The target is a Nudix hydrolase domain-containing protein from an unclassified member of the Elusimicrobiota. Nudix enzymes typically cleave nucleoside diphosphates linked to another group.

Target sequence: MITKDRKVRISAKAIIIRNGKVLLMRARDRAGVYYLLPGGGQRNGETLHETLVRECIEETGVLVQPDQPRYIRDYVARNHEFAKYDGDFHQVEIMFPCAFVKKVGEPHEPDARQTGISWVSTARLGRIRLYPSLLKILIAPDGRLRGPLYLGDSN

The site combines one face of a helix (H49, E50, V53, R54, I57, E58) with nearby strands (L63, V64, Q65, V101, K102) and loops (R43 to E46, V104 to P107). It mixes greasy patches with charges of both signs.

The binder is a 69-residue minibinder. Its first two helices and the loop between them face the target. Each round changes the best design so far, and every changed residue is the binder's. Structures and binding outcomes alike are computer predictions; none has been tested in the laboratory.

Starting binder sequence: MARARVTRRDRRRALRALARFAVRFRGEGEDAARLRDRFLRLYRAARRGRITRREFYRRLAEIERLARR

This is the structural model for those sequences.
Amino acid sequence: MITKDRKVRISAKAIIIRNGKVLLMRARDRAGVYYLLPGGGQRNGETLHETLVRECIEETGVLVQPDQPRYIRDYVARNHEFAKYDGDFHQVEIMFPCAFVKKVGEPHEPDARQTGISWVSTARLGRIRLYPSLLKILIAPDGRLRGPLYLGDSN
Amino acid sequence: MARARVTRRDRRRALRALARFAVRFRGEGEDAARLRDRFLRLYRAARRGRITRREFYRRLAEIERLARR
Repeated sequence: MITKDRKVRISAKAIIIRNGKVLLMRARDRAGVYYLLPGGGQRNGETLHETLVRECIEETGVLVQPDQPRYIRDYVARNHEFAKYDGDFHQVEIMFPCAFVKKVGEPHEPDARQTGISWVSTARLGRIRLYPSLLKILIAPDGRLRGPLYLGDSN
Repeated sequence: MARARVTRRDRRRALRALARFAVRFRGEGEDAARLRDRFLRLYRAARRGRITRREFYRRLAEIERLARR
């Protein structure tokens, strides 16, 4: 075997909507600013809810109360626009509505491309680069979550 | 003896402890809120570099003990 197989990651992502705005991670590449859901990889010994609470505090400084899972997607990086950066990366992402409990600190920078956090109006999601882009459809302008549980391979 | 500084891994341990506590006790009771705030204050003190690793783990153990009662 010339290369070894990579493990598929499990990631939990938070959909945090408050006062008509969703909390997003802001990042930058050569094409400009783009946005992602907060969250990250599950660690050994964590439930998905524990991952969400930990990652949201670390990345956004917000304490959340996760609800039931709402969306599941594959992210097979080679099939999407960031293939040359992400290579063979494959992640199963489970997206949870999360209630905002309180601001508990300042965001910590989780990687080199992230420039901060933003509260973005749910009515303006069509106007931004947001990944996965299906969120622009799945999150209605009024903040209601719609569409099926399983989204397939999407970015 | 040389005193070790709090690492990023140490700080994440405190966040994991808080996350376990928060998930286990979903209510908004005053006692739960006070313990949550103690975890957060410890985390913030560690991020600011204001405590030694020894003191960090001493305080973490105390908070975890109170959370188990």

### Round 1: R26G and R47Q

Q: Which direction does predicted binding move with R26G and R47Q together?

A: Nowhere; it is predicted to stay flat, so the starting design remains the best design so far. In the loop, R26 only grazes the target's Q65 and P66, and G26 does little more. On helix 2, R47 hydrogen-bonds to the target's E106 backbone and to H108; Q47 merely brushes E106. Binder R12 gains a salt bridge with target E58, which may offset that loss.

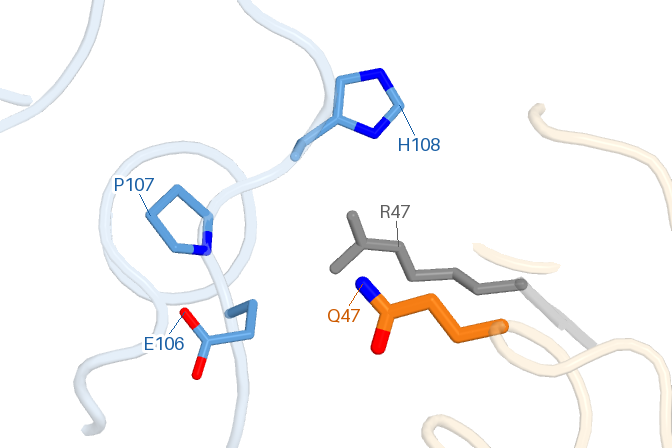
Binder change R47Q near target residues E106, P107 and H108, with the old side chain gray, the new one orange and the target blue. Throughout, dashed lines are the polar contacts of just the one model drawn; the text follows the consensus of the predictions, so the two can differ.

### Round 2: L18F and R26E

Q: Would the variant with L18F and R26E be predicted to bind the target better or worse than the best design so far?

A: Neither; the prediction is about the same, and the changes are not kept. On helix 1, L18 sits against the target's I57, while the larger F18 also reaches V53 and L63. In the loop, E26 hydrogen-bonds to the target's Q65. R12 again pairs with E58 but leaves R43. The contacts don't show why these additions bring no predicted gain.

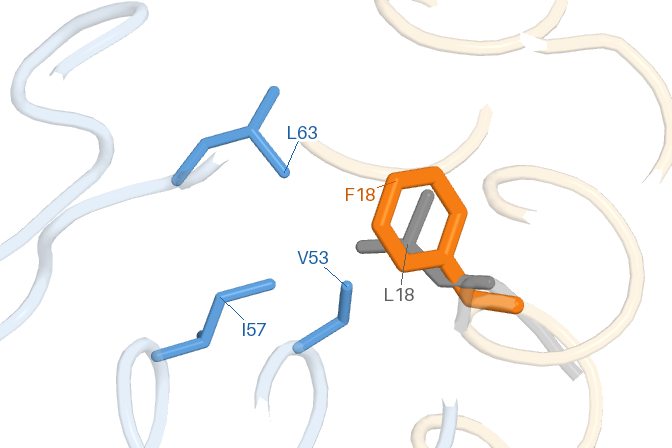
Binder change L18F beside target residues V53, I57 and L63.

### Round 3: R8Q and R36K

Q: We are trying to decide which designs to keep, so may I ask whether the variant with R8Q and R36K should be expected to bind the target worse than the best design so far?

A: No, about the same is expected, and the best design so far stands. Helix 1's R8 has a salt bridge with target E58 and a hydrogen bond to H108; Q8 has neither. Helix 2's R36 rests on target L63, but K36 makes no lasting contact. L18 also loses I57. R12 picks up the salt bridge with E58, so one positive charge may be standing in for another.

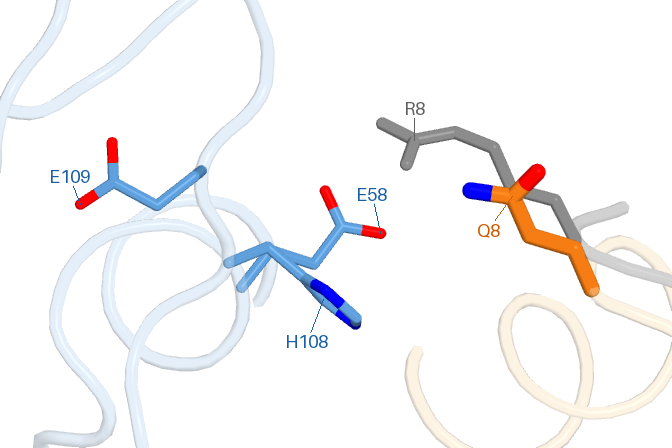
Binder change R8Q near target residues E58, H108 and E109.

### Round 4: R8L and L40I

Q: Does the variant with R8L and L40I bind the target less well, by prediction, than the best design so far?

A: No, it is predicted to bind better, and both changes are carried forward. L8 gives up R8's contacts with target E58 and H108 without replacing them. On helix 2, I40 keeps L40's place against the target's V104. Nearby, Y43 now meets I57 and R44 lies along V104, while R12 leaves R43. The added greasy contact may help, but the two changes can't be credited separately.

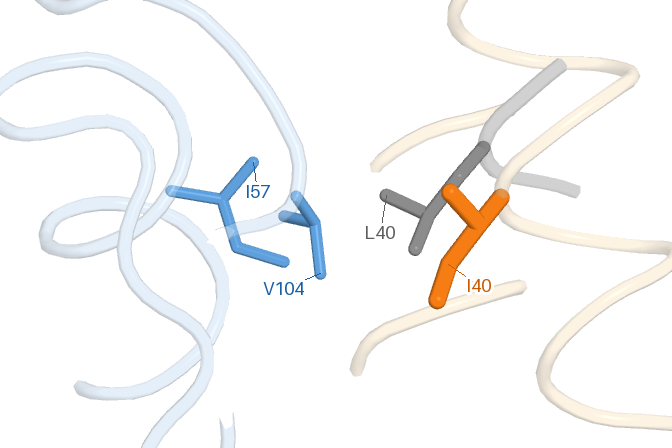
Binder change L40I near target residues I57 and V104.

### Round 5: G27V and R47M

Q: Relative to the best design so far, is the variant with G27V and R47M a tighter or a looser predicted binder of the target?

A: Looser, by prediction, so neither change is kept. Position 27, in the loop, has no steady contact before or after. On helix 2, R47 hydrogen-bonds to the backbone of target E106, and M47 loses that. Methionine's nonpolar side chain is a poor substitute there, which may explain part of the drop; G27V could also contribute.

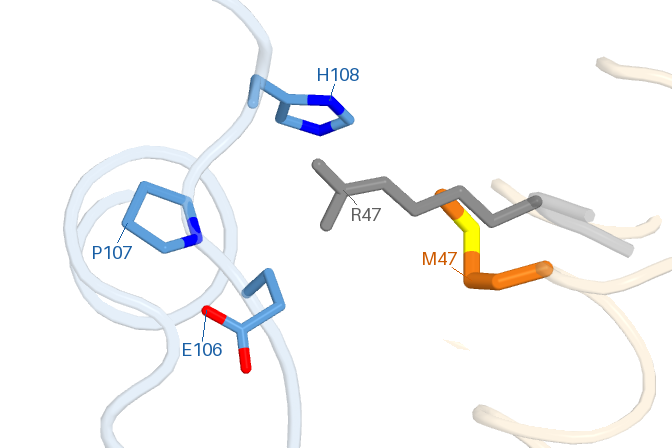
Binder change R47M near target residues E106, P107 and H108.

### Round 6: R12Y, Y43Q and R47H

Q: Is it true, as my colleague thinks, that the variant with R12Y, Y43Q and R47H is predicted to bind the target more poorly than the best design so far? I would value your opinion.

A: Yes, your colleague is right: predicted binding is far worse, and the changes are dropped. Before them, helix 1's R12 lies near target R43, while helix 2's Y43 covers I57 and R47 holds the E106 backbone. Afterward the model finds no dependable docking, so new contacts can't be read. Trading Y43's aromatic ring for polar glutamine beside greasy I57 may hurt, but three changes came together.

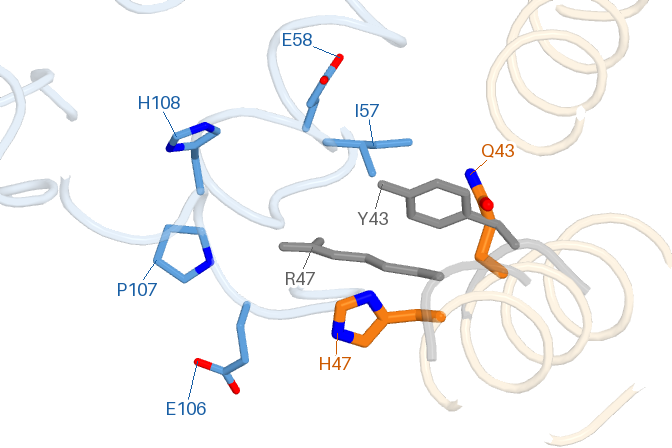
Binder changes Y43Q and R47H, laid onto the earlier design's pose, near target residues I57, E58, E106, P107 and H108.

### Round 7: D10E, A19V and I40W

Q: Which direction does predicted binding move with D10E, A19V and I40W?

A: Downward, by a large margin, and the best design so far stays. On helix 1, D10 has no steady contact, while A19 nestles against the target's V53 and R54. On helix 2, I40 covers V104. The variant has no trustworthy placement on the target. Added bulk at 19 and 40 may be hard to fit, though the round can't say which change matters most.

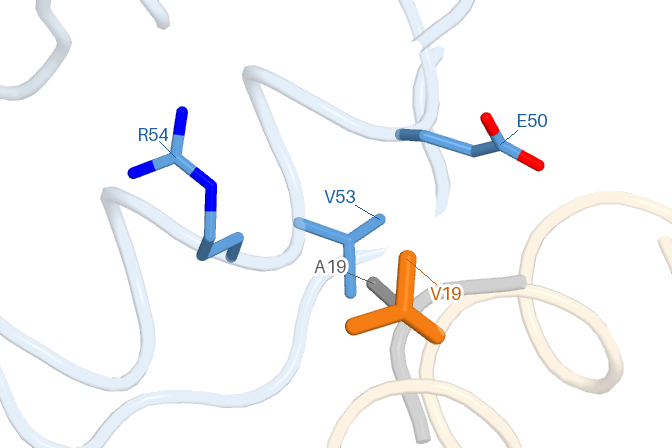
Binder change A19V near target residues E50, V53 and R54.

### Round 8: R20Y, V23H and I40Y

Q: Would the variant with R20Y, V23H and I40Y be predicted to bind the target better or worse than the best design so far?

A: Worse, and far worse at that; nothing is carried forward. On helix 1, R20 lies against target E50 and V23 against H49 and E50; on helix 2, I40 meets V104. The variant's docking is too uncertain to show what replaces them. R20Y removes a positive charge beside acidic E50, a plausible cost, but the blame is shared.

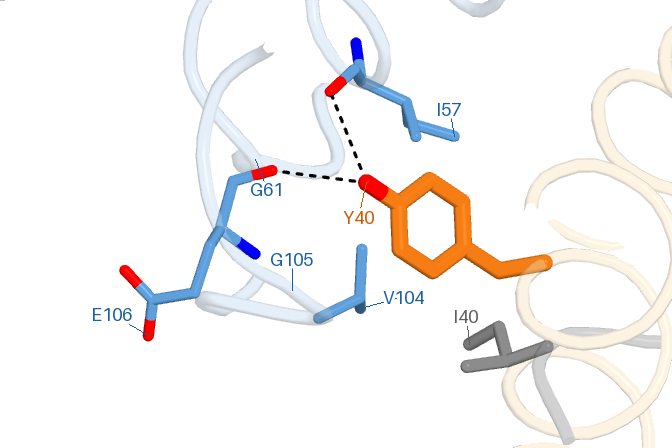
Binder change I40Y near target residues I57, G61, V104, G105 and E106.

### Round 9: L15F and A19R

Q: We are trying to decide which designs to keep, so may I ask whether the variant with L15F and A19R should be expected to bind the target worse than the best design so far?

A: Yes, far worse is expected, and the best design so far is unchanged. Both positions are on helix 1: L15 covers the target's R54, I57 and E58, and A19 touches V53 and R54. Again, no reliable docked arrangement emerges. A19R brings a large positive side chain toward positive R54, a likely problem, though L15F can't be cleared.

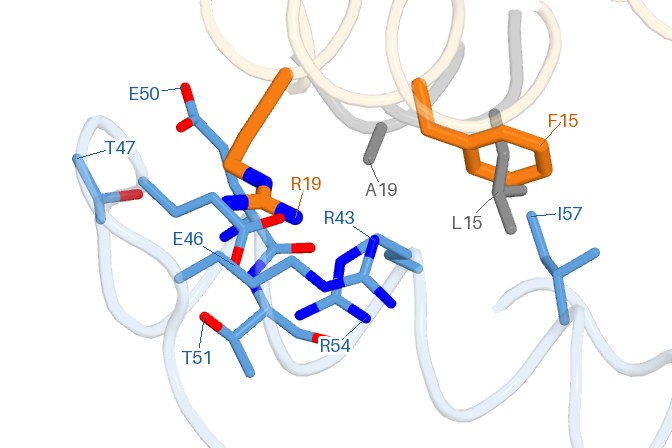
Binder changes L15F and A19R, laid onto the earlier design's pose, near target residues R43, E46, T47, E50, T51, R54 and I57.

### Round 10: R12A, A19S and D37E

Q: Does the variant with R12A, A19S and D37E bind the target less well, by prediction, than the best design so far?

A: Yes, less well is the prediction, so the changes are set aside. On helix 1, S19 keeps A19's contacts with target V53 and R54 and adds a hydrogen bond to R54's backbone. On helix 2, E37 preserves D37's salt bridge with K102. A12 loses R12's position near R43, but those are like charges. These contacts don't account for the decline.

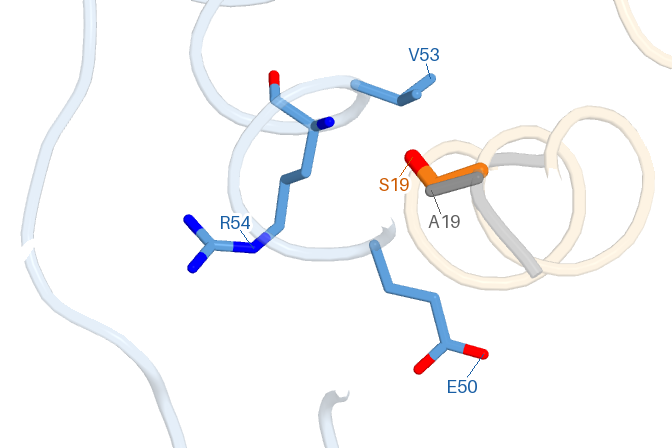
Binder change A19S near target residues E50, V53 and R54.

### Round 11: R26M, R36L and R44Q

Q: Relative to the best design so far, is the variant with R26M, R36L and R44Q a tighter or a looser predicted binder of the target?

A: Tighter, by prediction, and all three changes are kept. In the loop, M26 settles against the target's L63, Q65 and V101, where R26 hardly made contact. On helix 2, L36 only grazes L63 but no longer puts a positive charge near K102. Q44 keeps R44's hydrogen bond to the V104 backbone. M26's nonpolar contact is a likely contributor, not a proven one.

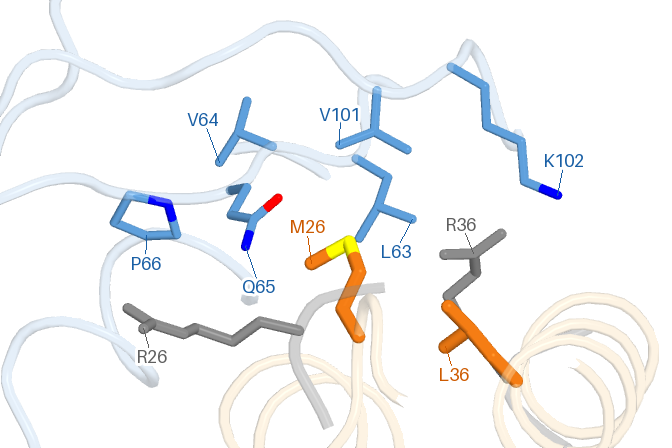
Binder changes R26M and R36L near target residues L63, V64, Q65, P66, V101 and K102.

### Round 12: R16M and R47Q

Q: Is it true, as my colleague thinks, that the variant with R16M and R47Q is predicted to bind the target more poorly than the best design so far? I would value your opinion.

A: No, it is predicted to bind more strongly, and both changes are carried forward. Helix 1's R16 has a salt bridge with target E46 and a hydrogen bond to N44's backbone; M16 instead lies against E46 and E50. On helix 2, Q47 keeps the hydrogen bond to E106's backbone and rests against that residue. The contacts don't settle which change helps.

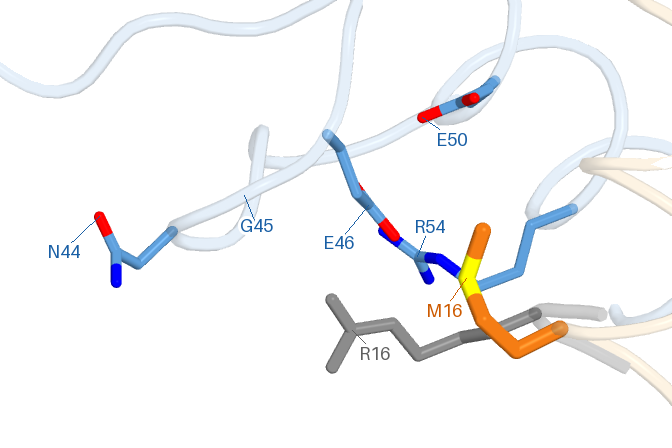
Binder change R16M near target residues N44, G45, E46, E50 and R54.

### Round 13: M16R and G27L

Q: Which direction does predicted binding move with M16R and G27L?

A: Downward, and far, so M16 and G27 stay. M16 touches the target's E46 and E50, while loop residue G27 touches nothing steadily. The variant yields no interface that can be trusted. Arginine occupied position 16 in earlier best designs, which casts suspicion on G27L without proving the case.

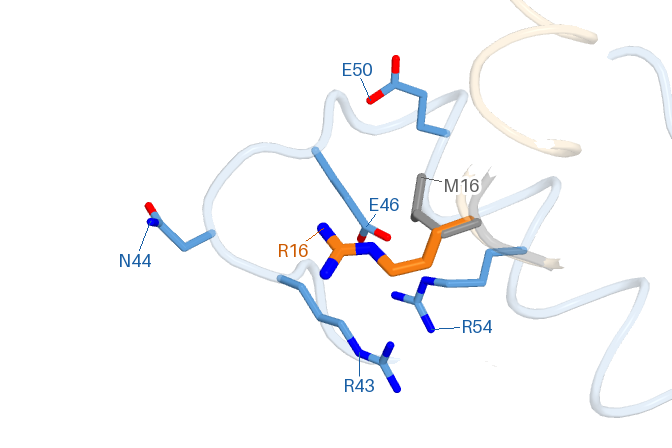
Binder change M16R near target residues R43, N44, E46, E50 and R54.

### Round 14: M16R, G27L and A46G

Q: Would the variant with M16R, G27L and A46G be predicted to bind the target better or worse than the best design so far?

A: Worse, again by a large margin, and the best design so far holds. The new element is A46G on helix 2, where A46 has no steady target contact. M16 starts from the same contacts with target E46 and E50, and the docking is once more unreliable. Adding A46G does not rescue the pair from the previous round.

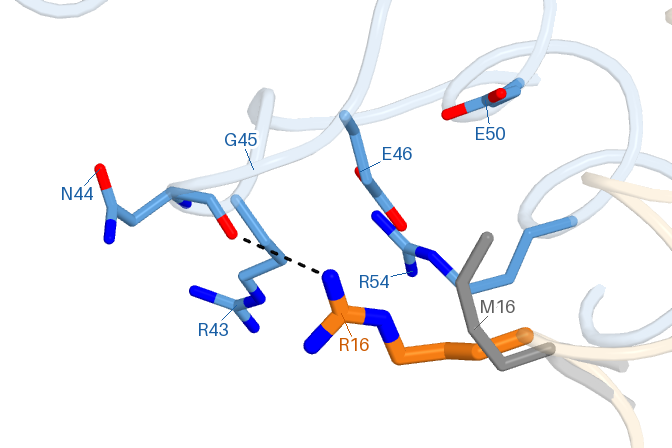
Binder change M16R near target residues R43, N44, G45, E46, E50 and R54.

### Round 15: M16R, D31R and A46G

Q: We are trying to decide which designs to keep, so may I ask whether the variant with M16R, D31R and A46G should be expected to bind the target worse than the best design so far?

A: No, it should bind better, by prediction, and all three changes are kept. R16 regains the salt bridge with target E46 and the hydrogen bond to N44's backbone, and touches R43 and R54 despite their like charge. R12 now rests on E58. Helix 2's positions 31 and 46 make no steady contact. Only G27L versus D31R separates this variant from the last, so G27L probably caused much of that failure.

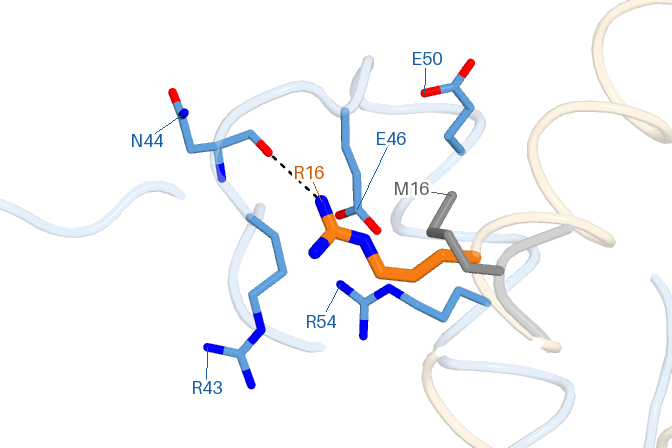
Binder change M16R near target residues R43, N44, E46, E50 and R54.

### Round 16: A33R, Q44R and Q47M

Q: Does the variant with A33R, Q44R and Q47M bind the target less well, by prediction, than the best design so far?

A: Yes, far less well, and none of the changes is kept. All three are on helix 2. Position 33 touches nothing steadily, and R44 retains Q44's contacts with target V104. M47, however, loses Q47's hydrogen bond to E106's backbone and only skims that residue. Losing this polar contact may matter, but D37 gains a salt bridge with K102, and the contacts alone don't explain so large a fall.

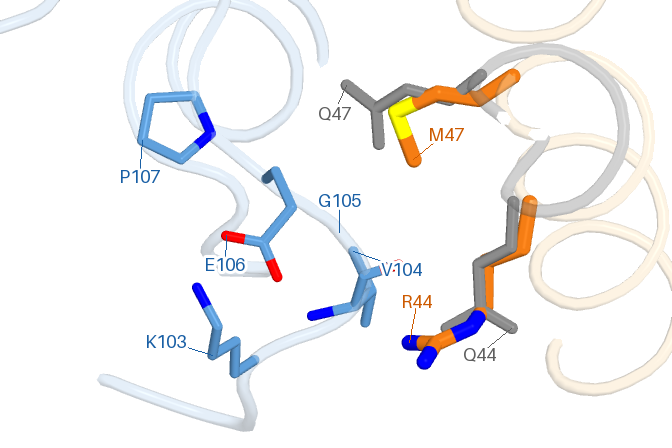
Binder changes Q44R and Q47M near target residues K103, V104, G105, E106 and P107.

### Round 17: L8A and L18Y

Q: Relative to the best design so far, is the variant with L8A and L18Y a tighter or a looser predicted binder of the target?

A: Looser, and by a large margin, so both changes are rejected. On helix 1, L8 barely reaches target E58 and A8 does not. Y18 keeps L18's contact with I57 and adds V53 and L63. Meanwhile, M26 in the loop loses Q65 and V101. That loss may contribute, but the cause remains unclear.

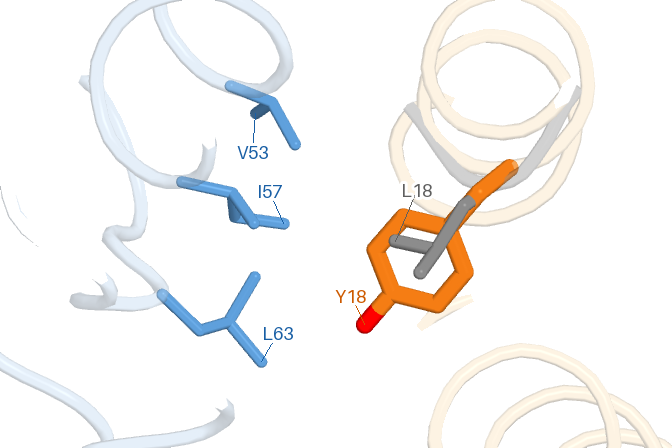
Binder change L18Y near target residues V53, I57 and L63.

### What this target wants

The best design overall is the one from round 15, predicted to bind far better than the starting design.

Final binder sequence: MARARVTLRDRRRALRALARFAVRFMGEGERAARLLDRFIRLYQAGQRGRITRREFYRRLAEIERLARR

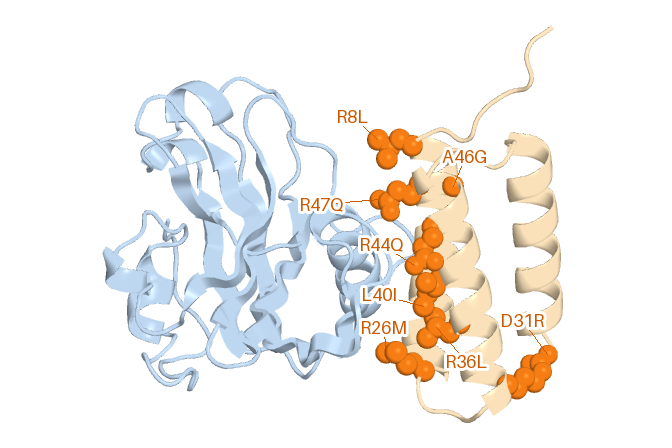
The whole final complex, with the target pale blue, the binder pale orange and the side chains that differ from the start shown as orange spheres.

The predictions favor a greasy core flanked by well-placed polar and charged groups. On the binder's helix 1, L15 and L18 cover the target's I57, and small A19 fits beside V53 and R54. Valine or arginine at 19 appears only in variants that fall far behind. F18 is tolerated; Y18 comes with a large loss, though alongside L8A.

Around that core, R12 and R20 pair with the target's E58 and E50, while V23 lies against H49, E50 and V53. Position 16 accepts arginine or methionine, depending on its companions; R16 reaches E46 and N44's backbone.

In the loop, nonpolar M26 suits L63 and V101. Keep G27: both larger replacements appear only in losing variants, and the evidence against leucine is the stronger.

On helix 2, I40 suits V104, whereas tryptophan and tyrosine there occur only in failed combinations. Y43 covers I57. Q44 and Q47 hydrogen-bond to the backbones of V104 and E106. Methionine at 47 loses that bond in both variants that carry it, and both are predicted to be weaker. Most changes came in groups, so treat these preferences as leads to test singly.